Nanobody design against a TetR/AcrR family regulator

The target was a TetR/AcrR family transcriptional regulator from Alphaproteobacteria.

Target sequence: MARTIAKDHDAKRAHILKTAARVFAEEGFARASMNQLARACGISKANIYHYYDSKDALLFDILDSYLSELRDRICELPAAGIAAEARLRAIVLETLLAYEGMDHEHKIQTEGIPLLPEDRQRILRGYQRQMVAALGAALSGVAPQVFAGDPRKLRAATMSVFGMLNWFYMWNRSADRAAREEYADLVTALTLNGVRGL

Starting nanobody, numbered sequentially along the chain: QVQLQESGGGLVQPGGSLRLSCAASGSISDIRWMGWYRQAPGKQREPVAISLRENFAFYAEPVKGRFTISRDNAQNKVYLQMNSLKPEDTAVYYCWLKIRGEKPSSWGQGTQVTVSS

In silico complex, binder last:
């Protein structure tokens, strides 16, 4: 019973986070209110305040949950004894698969992070920097001579790959898992062949 | 607490095959990754195969094409089919899993694989 009660609380919290991400993405953060959020979740105003003191706290938990999960999936991939090309493919694929079902969270992070207090922004941008560093390390491992002594080129190449990955949701909103796997192979092939030609 | 139990190790001739099995038990929810590491005498424990998803796996270069990982999410089991075994595959093989949001990873006790040469 105690574990069932704890699981019900976690499930309701997850429902609040998912619903709030949709509302923020569709209505805009500034226009959304705690009253609107409670109604969208199907709970009372008092009940939603039991979980979150403010709209800002809710936004932070949405983005923290999203970005920390993405960071974990990318940065915790095994590296030792694994070829750099395989690590690149794994990072690309895991990124696209992690985006599945997360279009609202992805959309609100760009406009939402600047709205939070500086210490909260630092946490969220820290996750992003870790993901950029992981992809950059994979690229450097694939073509070390191309990037040797040229950190600006490495950064530009890394950000170009993320550009392809981050833009995908804008032109393929109905993408399923198979489509994401197929695009991951395309991005990987473009990247591998492209960096070797630099 | 999660417990991992390996089986299927043993002695095999070069060119032979073995199938390792690992069952996860205990409080197991939200398993993210399951896989196999190995440790040869005098070497560090290294990844062999990691099931990132049911249809997507990551393989170490020396085993690519010879080993196949598979995963039964309903039973929380992971398998390693090891074909065309070589003496250099001799090691203790450890089952490994990662639960979403948890640190550290969970490890099995290991099962010995010996390829006679």
């Amino acid at each position: 019973m105690a574990r069932t009660i704890a699981k019900d609380h976690d499930a309701k919290r997850a429902h609040i986070l998912k619903t709030a991400a949709r509302v923020f993405a569709e209505e805009g953060f500034a226009r959304a209110s705690m009253n609107q959020l409670a109604r969208a979740c199907g709970i009372s105003k008092a009940n939603i305040y039991h979980y979150y003191d403010s709209k800002d706290a809710l936004l932070f938990d949405i983005l923290d949950s999203y970005l920390s999960e993405l960071r974990d999936r990318i940065c915790e991939l095994p590296a030792a004894g694994i070829a750099a090309e395989a690590r690149l493919r794994a990072i690309v694929l895991e990124t696209l698969l992690a985006y599945e079902g997360m279009d609202h969270e992805h959309k609100i992070q760009t406009e939402g992070i600047p709205l939070l207090p500086e210490d909260r922004q630092r946490i969220l941008r820290g996750y992003q920097r870790q993901m950029v560093a992981a992809l950059g390390a994979a690229l450097s491992g694939v073509a070390p001579q191309v990037f040797a002594g040229d950190p600006r080129k490495l950064r530009a190449a890394t950000m170009s790959v993320f550009g392809m990955l981050n833009w995908f949701y804008m032109w393929n909103r109905s993408a399923d898992r198979a489509a994401r796997e197929e695009y991951a192979d395309l991005v990987t092939a473009l990247t591998l062949n492209g960096v070797r030609g630099l | 607490q999660v417990q991992l139990q390996e089986s299927g190790g043993g002695l095999v001739q070069p060119g032979g095959s073995l199938r390792l099995s690992c069952a996860a038990s205990g409080s197991i929810s939200d398993i993210r990754w399951m896989g196999w590491y190995r440790q040869a005498p005098g070497k560090q424990r290294e990844p062999v195969a990691i099931s990132l998803r049911e249809n997507f796996a990551f393989y170490a270069e020396p085993v690519k094409g010879r080993f196949t990982i598979s995963r039964d999410n309903a039973q929380n089991k992971v398998y390693l089919q090891m074909n065309s075994l070589k003496p250099e595959d001799t090691a203790v093989y450890y089952c490994w899993l990662k639960i979403r949001g948890e640190k550290p990873s969970s490890w099995g006790q290991g099962t010995q694989v010996t390829v006679s040469s």

Nothing was tested at the bench, so every structure and every effect on binding described here is a model's prediction.

The first design made the replacement R53K in CDR2. The binder's Arg53 formed a salt bridge with the target's Glu94 and rested against Leu97, but also lay near the like charges of Arg73 and Arg177. Predicted affinity fell, and the starting sequence remained the baseline. The variant could not be placed reliably on the target. Lysine may have kept the repulsion while reaching Glu94 less well.

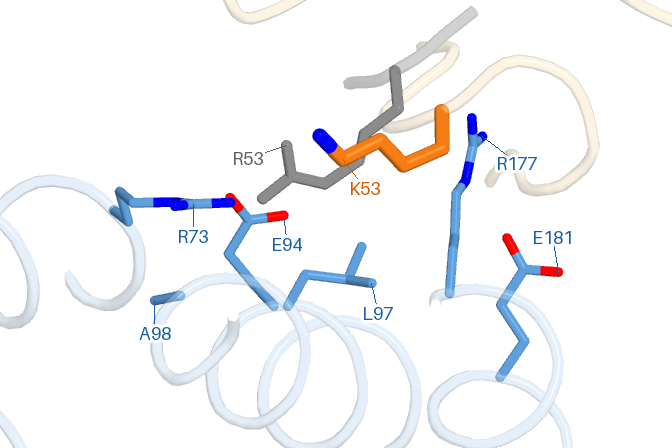
R53K beside target Arg73, Glu94, Leu97 and Arg177, with the old side chain in gray, the new one in orange and target residues in blue. The close-ups each come from a single predicted structure, whose polar contacts are dashed; the description keeps to bonds found in a majority of the models.

Next came I50Y, at a CDR2 isoleucine that lay against Pro78 in a target loop. Predicted affinity fell steeply, and the replacement was dropped. No dependable binding geometry emerged, though an aromatic ring may simply have been too bulky beside the proline.

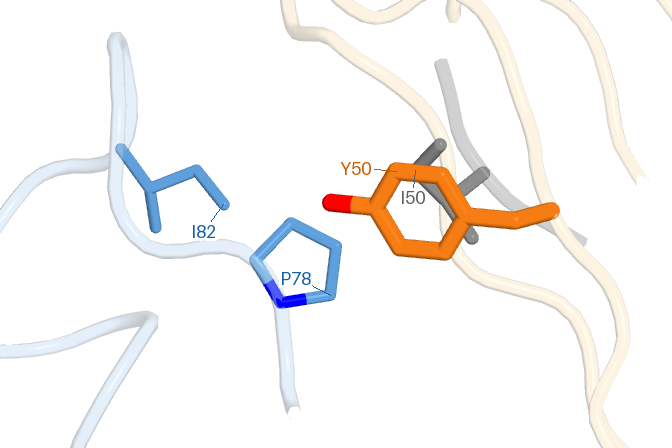
I50Y with target Pro78 and Ile82.

R53L put a hydrophobic side chain in place of the arginine that paired with the target's Glu94 and touched Leu97. The result was a fall in predicted affinity, leaving the baseline unchanged. The pose was again uncertain. Leucine gave up the salt bridge and offered no polar group in return, which suggested that removing the positive charge was not enough.

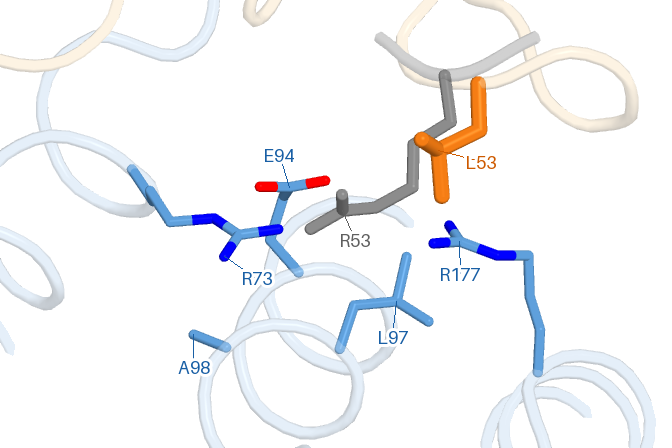
R53L among target Arg73, Glu94, Leu97 and Arg177.

I50L+L52M+R100L altered two CDR2 residues and one in CDR3. Ile50 had touched the target's Pro78, Leu52 had met Leu77 and Glu94, and Arg100 had formed a salt bridge with Glu69. Predicted affinity fell sharply, and the set was discarded. With no trustworthy model of the complex, the cost could not be divided between reshaped packing and the missing charge.

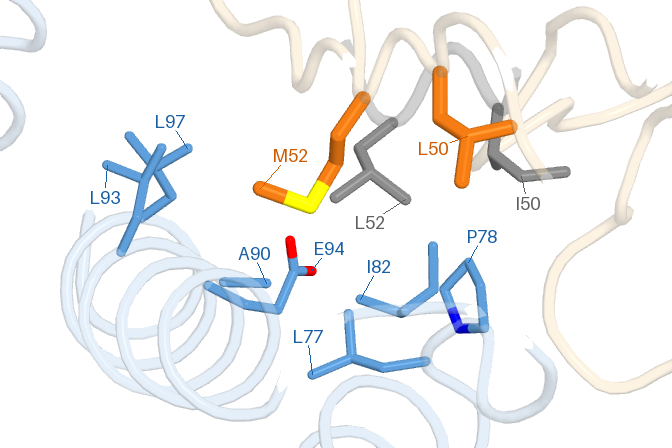
I50L and L52M near target Leu77, Pro78, Leu93 and Glu94.

R32Q+W33Y+R53E reached into CDR1 as well as CDR2. Arg32 had paired with the target's Glu69 and leaned on Arg73, Trp33 had covered Arg73, Glu76 and Leu77, and Arg53 had paired with Glu94. This design suffered a large fall in predicted affinity and was set aside. Its placement was unresolved. Removing both arginines and shrinking the aromatic ring plausibly took away too much, but no single replacement could be blamed.

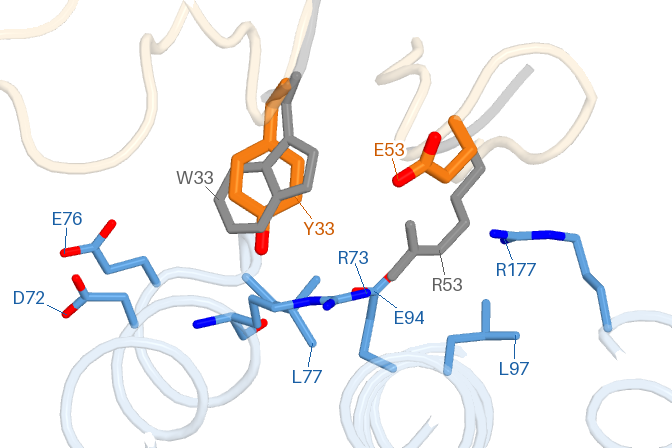
W33Y and R53E laid onto the earlier design's pose, near target Arg73, Glu76, Leu77 and Glu94.

R53T substituted a short, neutral, polar side chain for the arginine lying among the target's Glu94, Leu97, Arg73 and Arg177. Predicted affinity rose greatly, and this design became the baseline. Thr53 hydrogen-bonded to the target's Glu181. The binder's Trp33 gained packing and a hydrogen bond with Glu94, and Leu52 reached Leu93, although Phe58 left Ala86. Threonine probably relieved the repulsion while supplying a polar contact that leucine could not, and its small size may have let its neighbors settle closer.

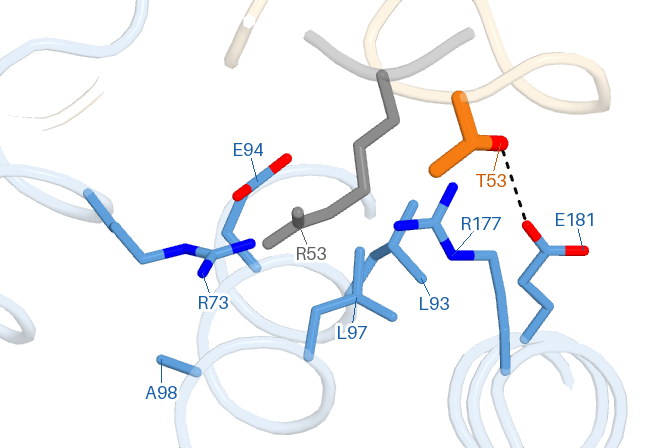
R53T with target Arg73, Glu94, Arg177 and Glu181.

In the new baseline, Asn55 of CDR2 also hydrogen-bonded to the target's Glu181, and N55D exchanged its amide for a carboxylate. Predicted affinity fell a long way, so Asn55 stayed. Asp55 put a negative charge next to Glu181. The binder also lost the hydrogen bond from Thr53 and a backbone bond between its framework Glu61 and the target's Gly81. Turning a donor into a repelling group seemed to unsettle the interface well beyond that position.

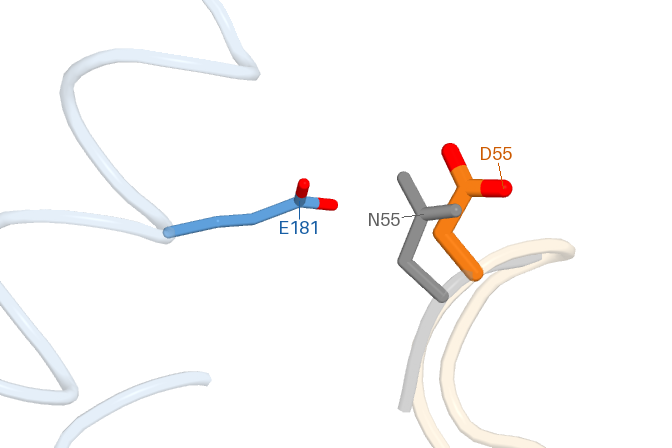
N55D beside target Glu181.

T53I replaced the threonine bonded to the target's Glu181 with another branched residue, larger and without a hydroxyl. A large fall in predicted affinity followed, and threonine was retained. Ile53 touched the target's Leu93 and Leu97, but the hydrogen bond was gone, and the binder's Trp33, Pro47 and Leu52 each lost packing. Hydrophobic contact here appeared to be a poor substitute for a small polar group.

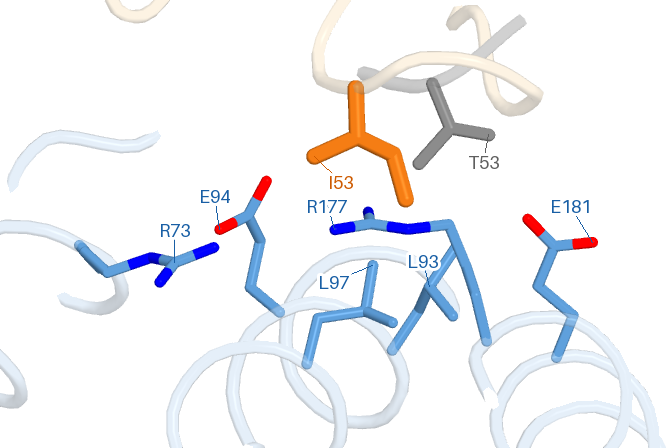
T53I with target Leu93, Leu97 and Glu181.

The next design was F56Y+R100K+E102R. Phe56 in CDR2 lay across the target's helical Arg89, Ala90 and Leu93. In CDR3, Arg100 paired with Glu69, while Glu102 had no lasting contact. Predicted affinity rose, and all three replacements entered the baseline. Tyr56 stayed against Arg89 and Leu93 and added a hydrogen bond to Arg89. Lys100 merely touched Glu69, and Arg102 remained unengaged, but the binder's Lys103 gained salt bridges to Asp72 and Glu76 despite approaching Arg71. Either the new hydroxyl or a more positive CDR3 facing this acidic stretch could have helped, and the design did not separate them.

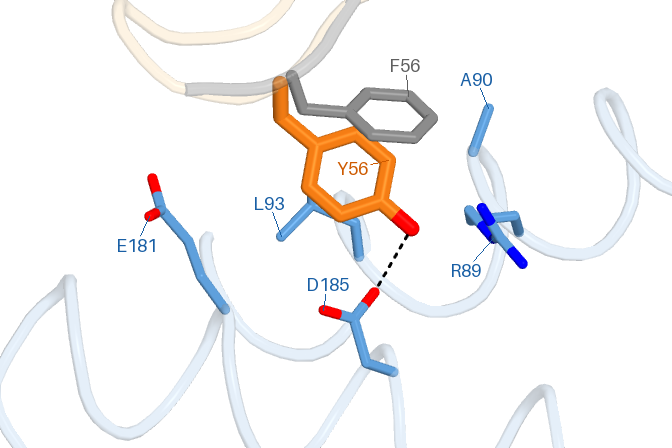
F56Y with target Arg89, Ala90 and Leu93.

N55Y placed an aromatic ring where the asparagine had bonded to the target's Glu181. Predicted affinity fell heavily, and the replacement was not kept. Tyr55 only grazed Glu181. The binder's Tyr56 traded its bond to Arg89 for one to the Glu181 backbone, and its Tyr37 lost contact with Pro78. Taken with N55D, this suggested that position 55 needed a compact donor able to meet the glutamate.

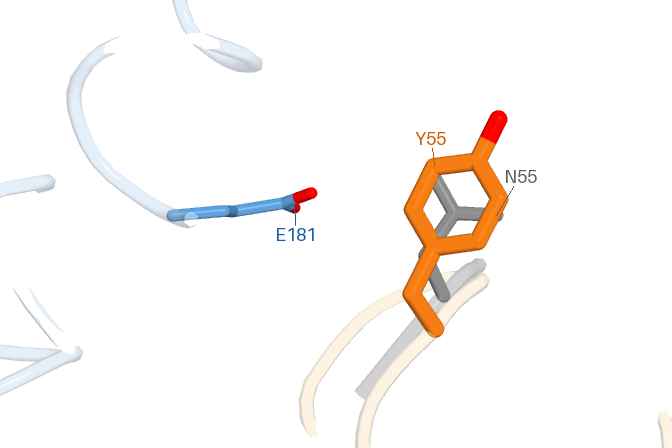
N55Y beside target Glu181.

F58L reduced a CDR2 ring that touched the target's Pro78, Ile82 and Ala90 to an aliphatic side chain. Predicted affinity rose, making this the baseline. Leu58 fitted against Ile82, Ala86 and Ala90. The binder's Tyr56 released its bond to Arg89, bonded to the Glu181 backbone and lay against Glu181 and Asp185. Leucine likely matched this hydrophobic patch better. The shift of Tyr56 was unlikely to be the whole explanation, since N55Y had produced a similar one.

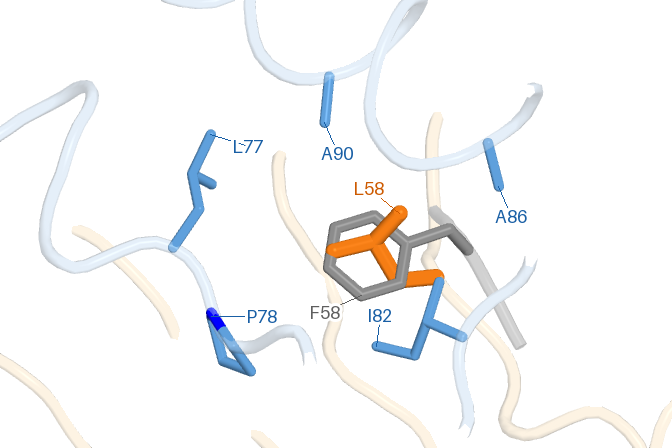
F58L with target Pro78, Ile82, Ala86 and Ala90.

K98H changed a CDR3 lysine that formed a salt bridge with the target's Glu76. Predicted affinity held about level, and the baseline kept Lys98. His98 hydrogen-bonded to the same glutamate, so a polar partner seemed sufficient without a full charge.

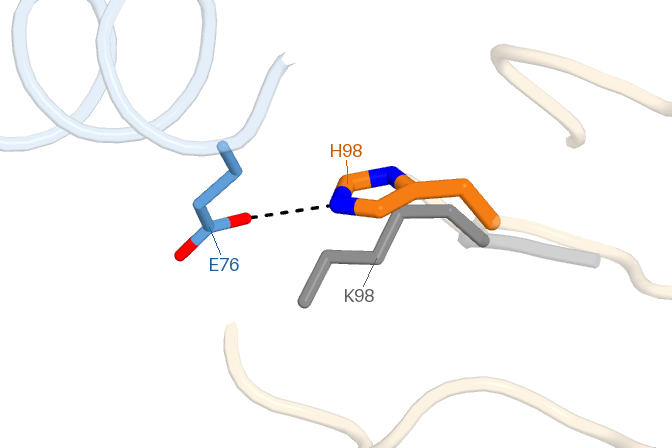
K98H beside target Glu76.

In T53I+Y59G+K100L, the outgoing Thr53 had bonded to the target's Glu181, Tyr59 had only brushed Ile82, and Lys100 had rested on Glu69. Predicted affinity fell, and none of these was carried forward. Ile53 touched Leu93 and Glu181 without a hydrogen bond, while Gly59 and Leu100 kept much the same contacts as their predecessors. The binder's Tyr56 moved toward Ala86 and Ala90, giving up its bonds to the Glu181 backbone and Asp185. T53I was the likeliest cause given its earlier result alone, though the other replacements may have contributed.

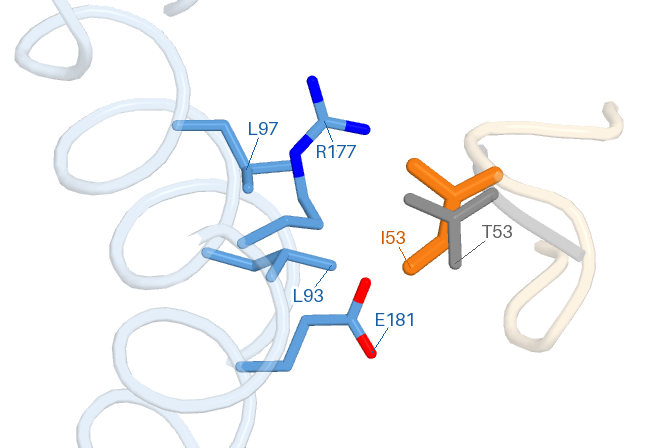
T53I with target Leu93, Leu97, Arg177 and Glu181.

T53N offered an amide in place of the hydroxyl bonded to the target's Glu181. There was little change in predicted affinity, and Thr53 remained in the baseline. Asn53 preserved the hydrogen bond and touched Arg177. The binder's Glu54 gained a salt bridge to Arg177, while Tyr56 lost packing against Asp185. This supported the idea that a small neutral donor mattered more than threonine itself.

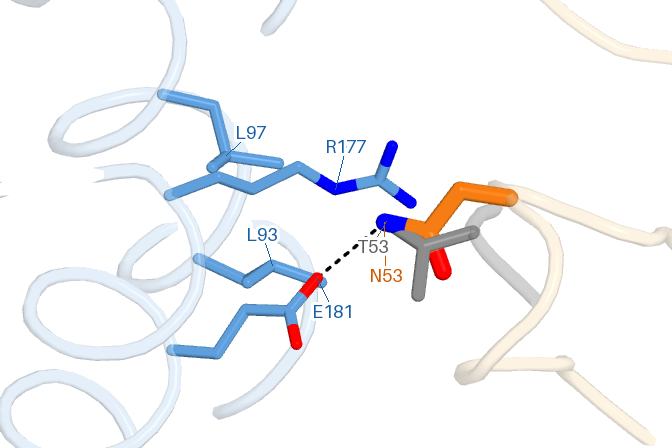
T53N with target Arg177 and Glu181.

L52T+Y56D+L58T made the CDR2 face more polar. Leu52 had packed against the target's Ala90 and Leu93, and Leu58 against Ile82, Ala86 and Ala90. Tyr56 had spanned Arg89, Leu93, Glu181 and Asp185, with hydrogen bonds to the Glu181 backbone and Asp185. Predicted affinity fell substantially, and the design was rejected. Asp56 formed a salt bridge with Arg89 and still touched Leu93, but Thr52 only skimmed Leu77 and Glu94, and Thr58 held only Ile82. Neither Thr53 nor Asn55 kept its bond to Glu181. The new charge pair apparently could not repay the lost packing and hydrogen bonds.

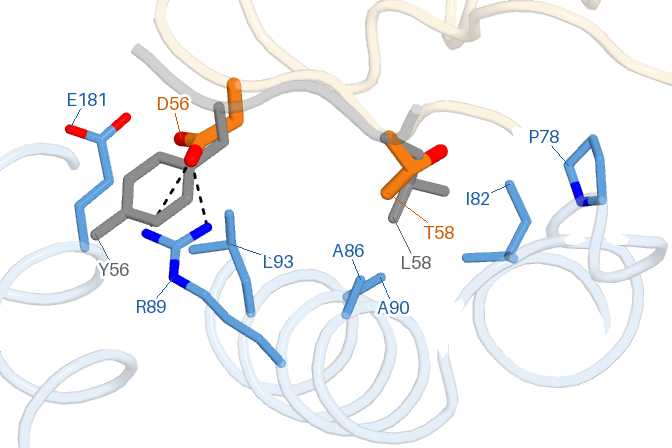
Y56D and L58T near target Ile82, Ala86, Arg89, Ala90 and Leu93.

W33F+Y56F+L58F put phenylalanine at three positions. Trp33 had covered the target's Arg73, Glu76, Leu77 and Pro78 and bonded to Glu94. Tyr56 had bonded to the Glu181 backbone and Asp185, and Leu58 had met Ile82, Ala86 and Ala90. The fall in predicted affinity was large, and the baseline stood. Phe33 touched only Glu76 and Leu77, Phe56 lay on Arg89, Ala90 and Leu93 without hydrogen bonds, and Phe58 missed Ala90. The bonds from the binder's Thr53 and Glu61 also disappeared, although Arg32 gained a salt bridge to Glu76. Losing the polar groups on both rings probably hurt, but the design also reversed the favorable F58L, so the blame could not be assigned to one position.

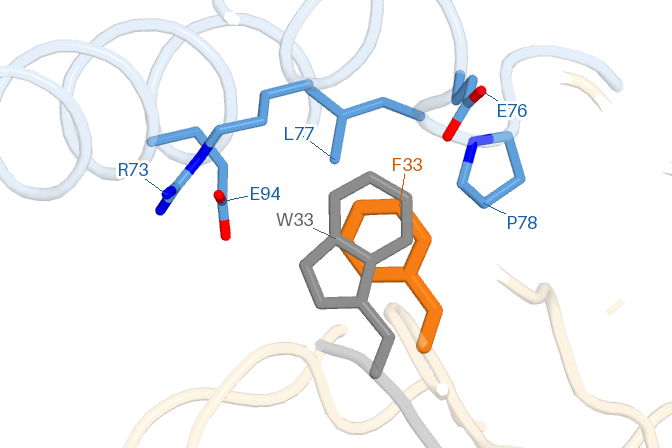
W33F with target Arg73, Glu76, Leu77, Pro78 and Glu94.

The best design overall carried R53T+F56Y+F58L+R100K+E102R. Its predicted affinity was far above that of the starting nanobody, and its interface was modelled with confidence.

Final sequence: QVQLQESGGGLVQPGGSLRLSCAASGSISDIRWMGWYRQAPGKQREPVAISLTENYALYAEPVKGRFTISRDNAQNKVYLQMNSLKPEDTAVYYCWLKIKGRKPSSWGQGTQVTVSS

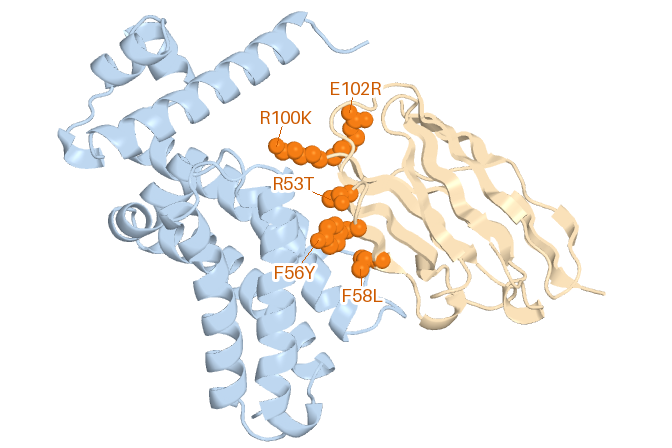
The final complex, with the target in pale blue, the binder in pale orange and side chains that differ from the start as orange spheres.

The predictions favored small, neutral hydrogen-bond donors facing the target's Glu181: threonine or asparagine at binder position 53, and asparagine at 55. Beside them they favored hydrophobic packing, with Leu58 on the target's Ile82, Ala86 and Ala90, Leu52 on Ala90 and Leu93, and Ile50 on Pro78. The best design also had aromatic residues with polar groups, Trp33 reaching the target's Glu94 and Tyr56 reaching Glu181 and Asp185, although these two and Leu52 were only ever changed in combination. The target's acidic Glu69, Asp72 and Glu76 were met by the binder's basic Arg32, Lys98, Lys100 and Lys103, with histidine tolerated at 98. The predictions argued against long positive or purely hydrophobic side chains at 53, an acid or a bulky ring at 55, tyrosine at 50, and making positions 52, 56 and 58 small and polar together.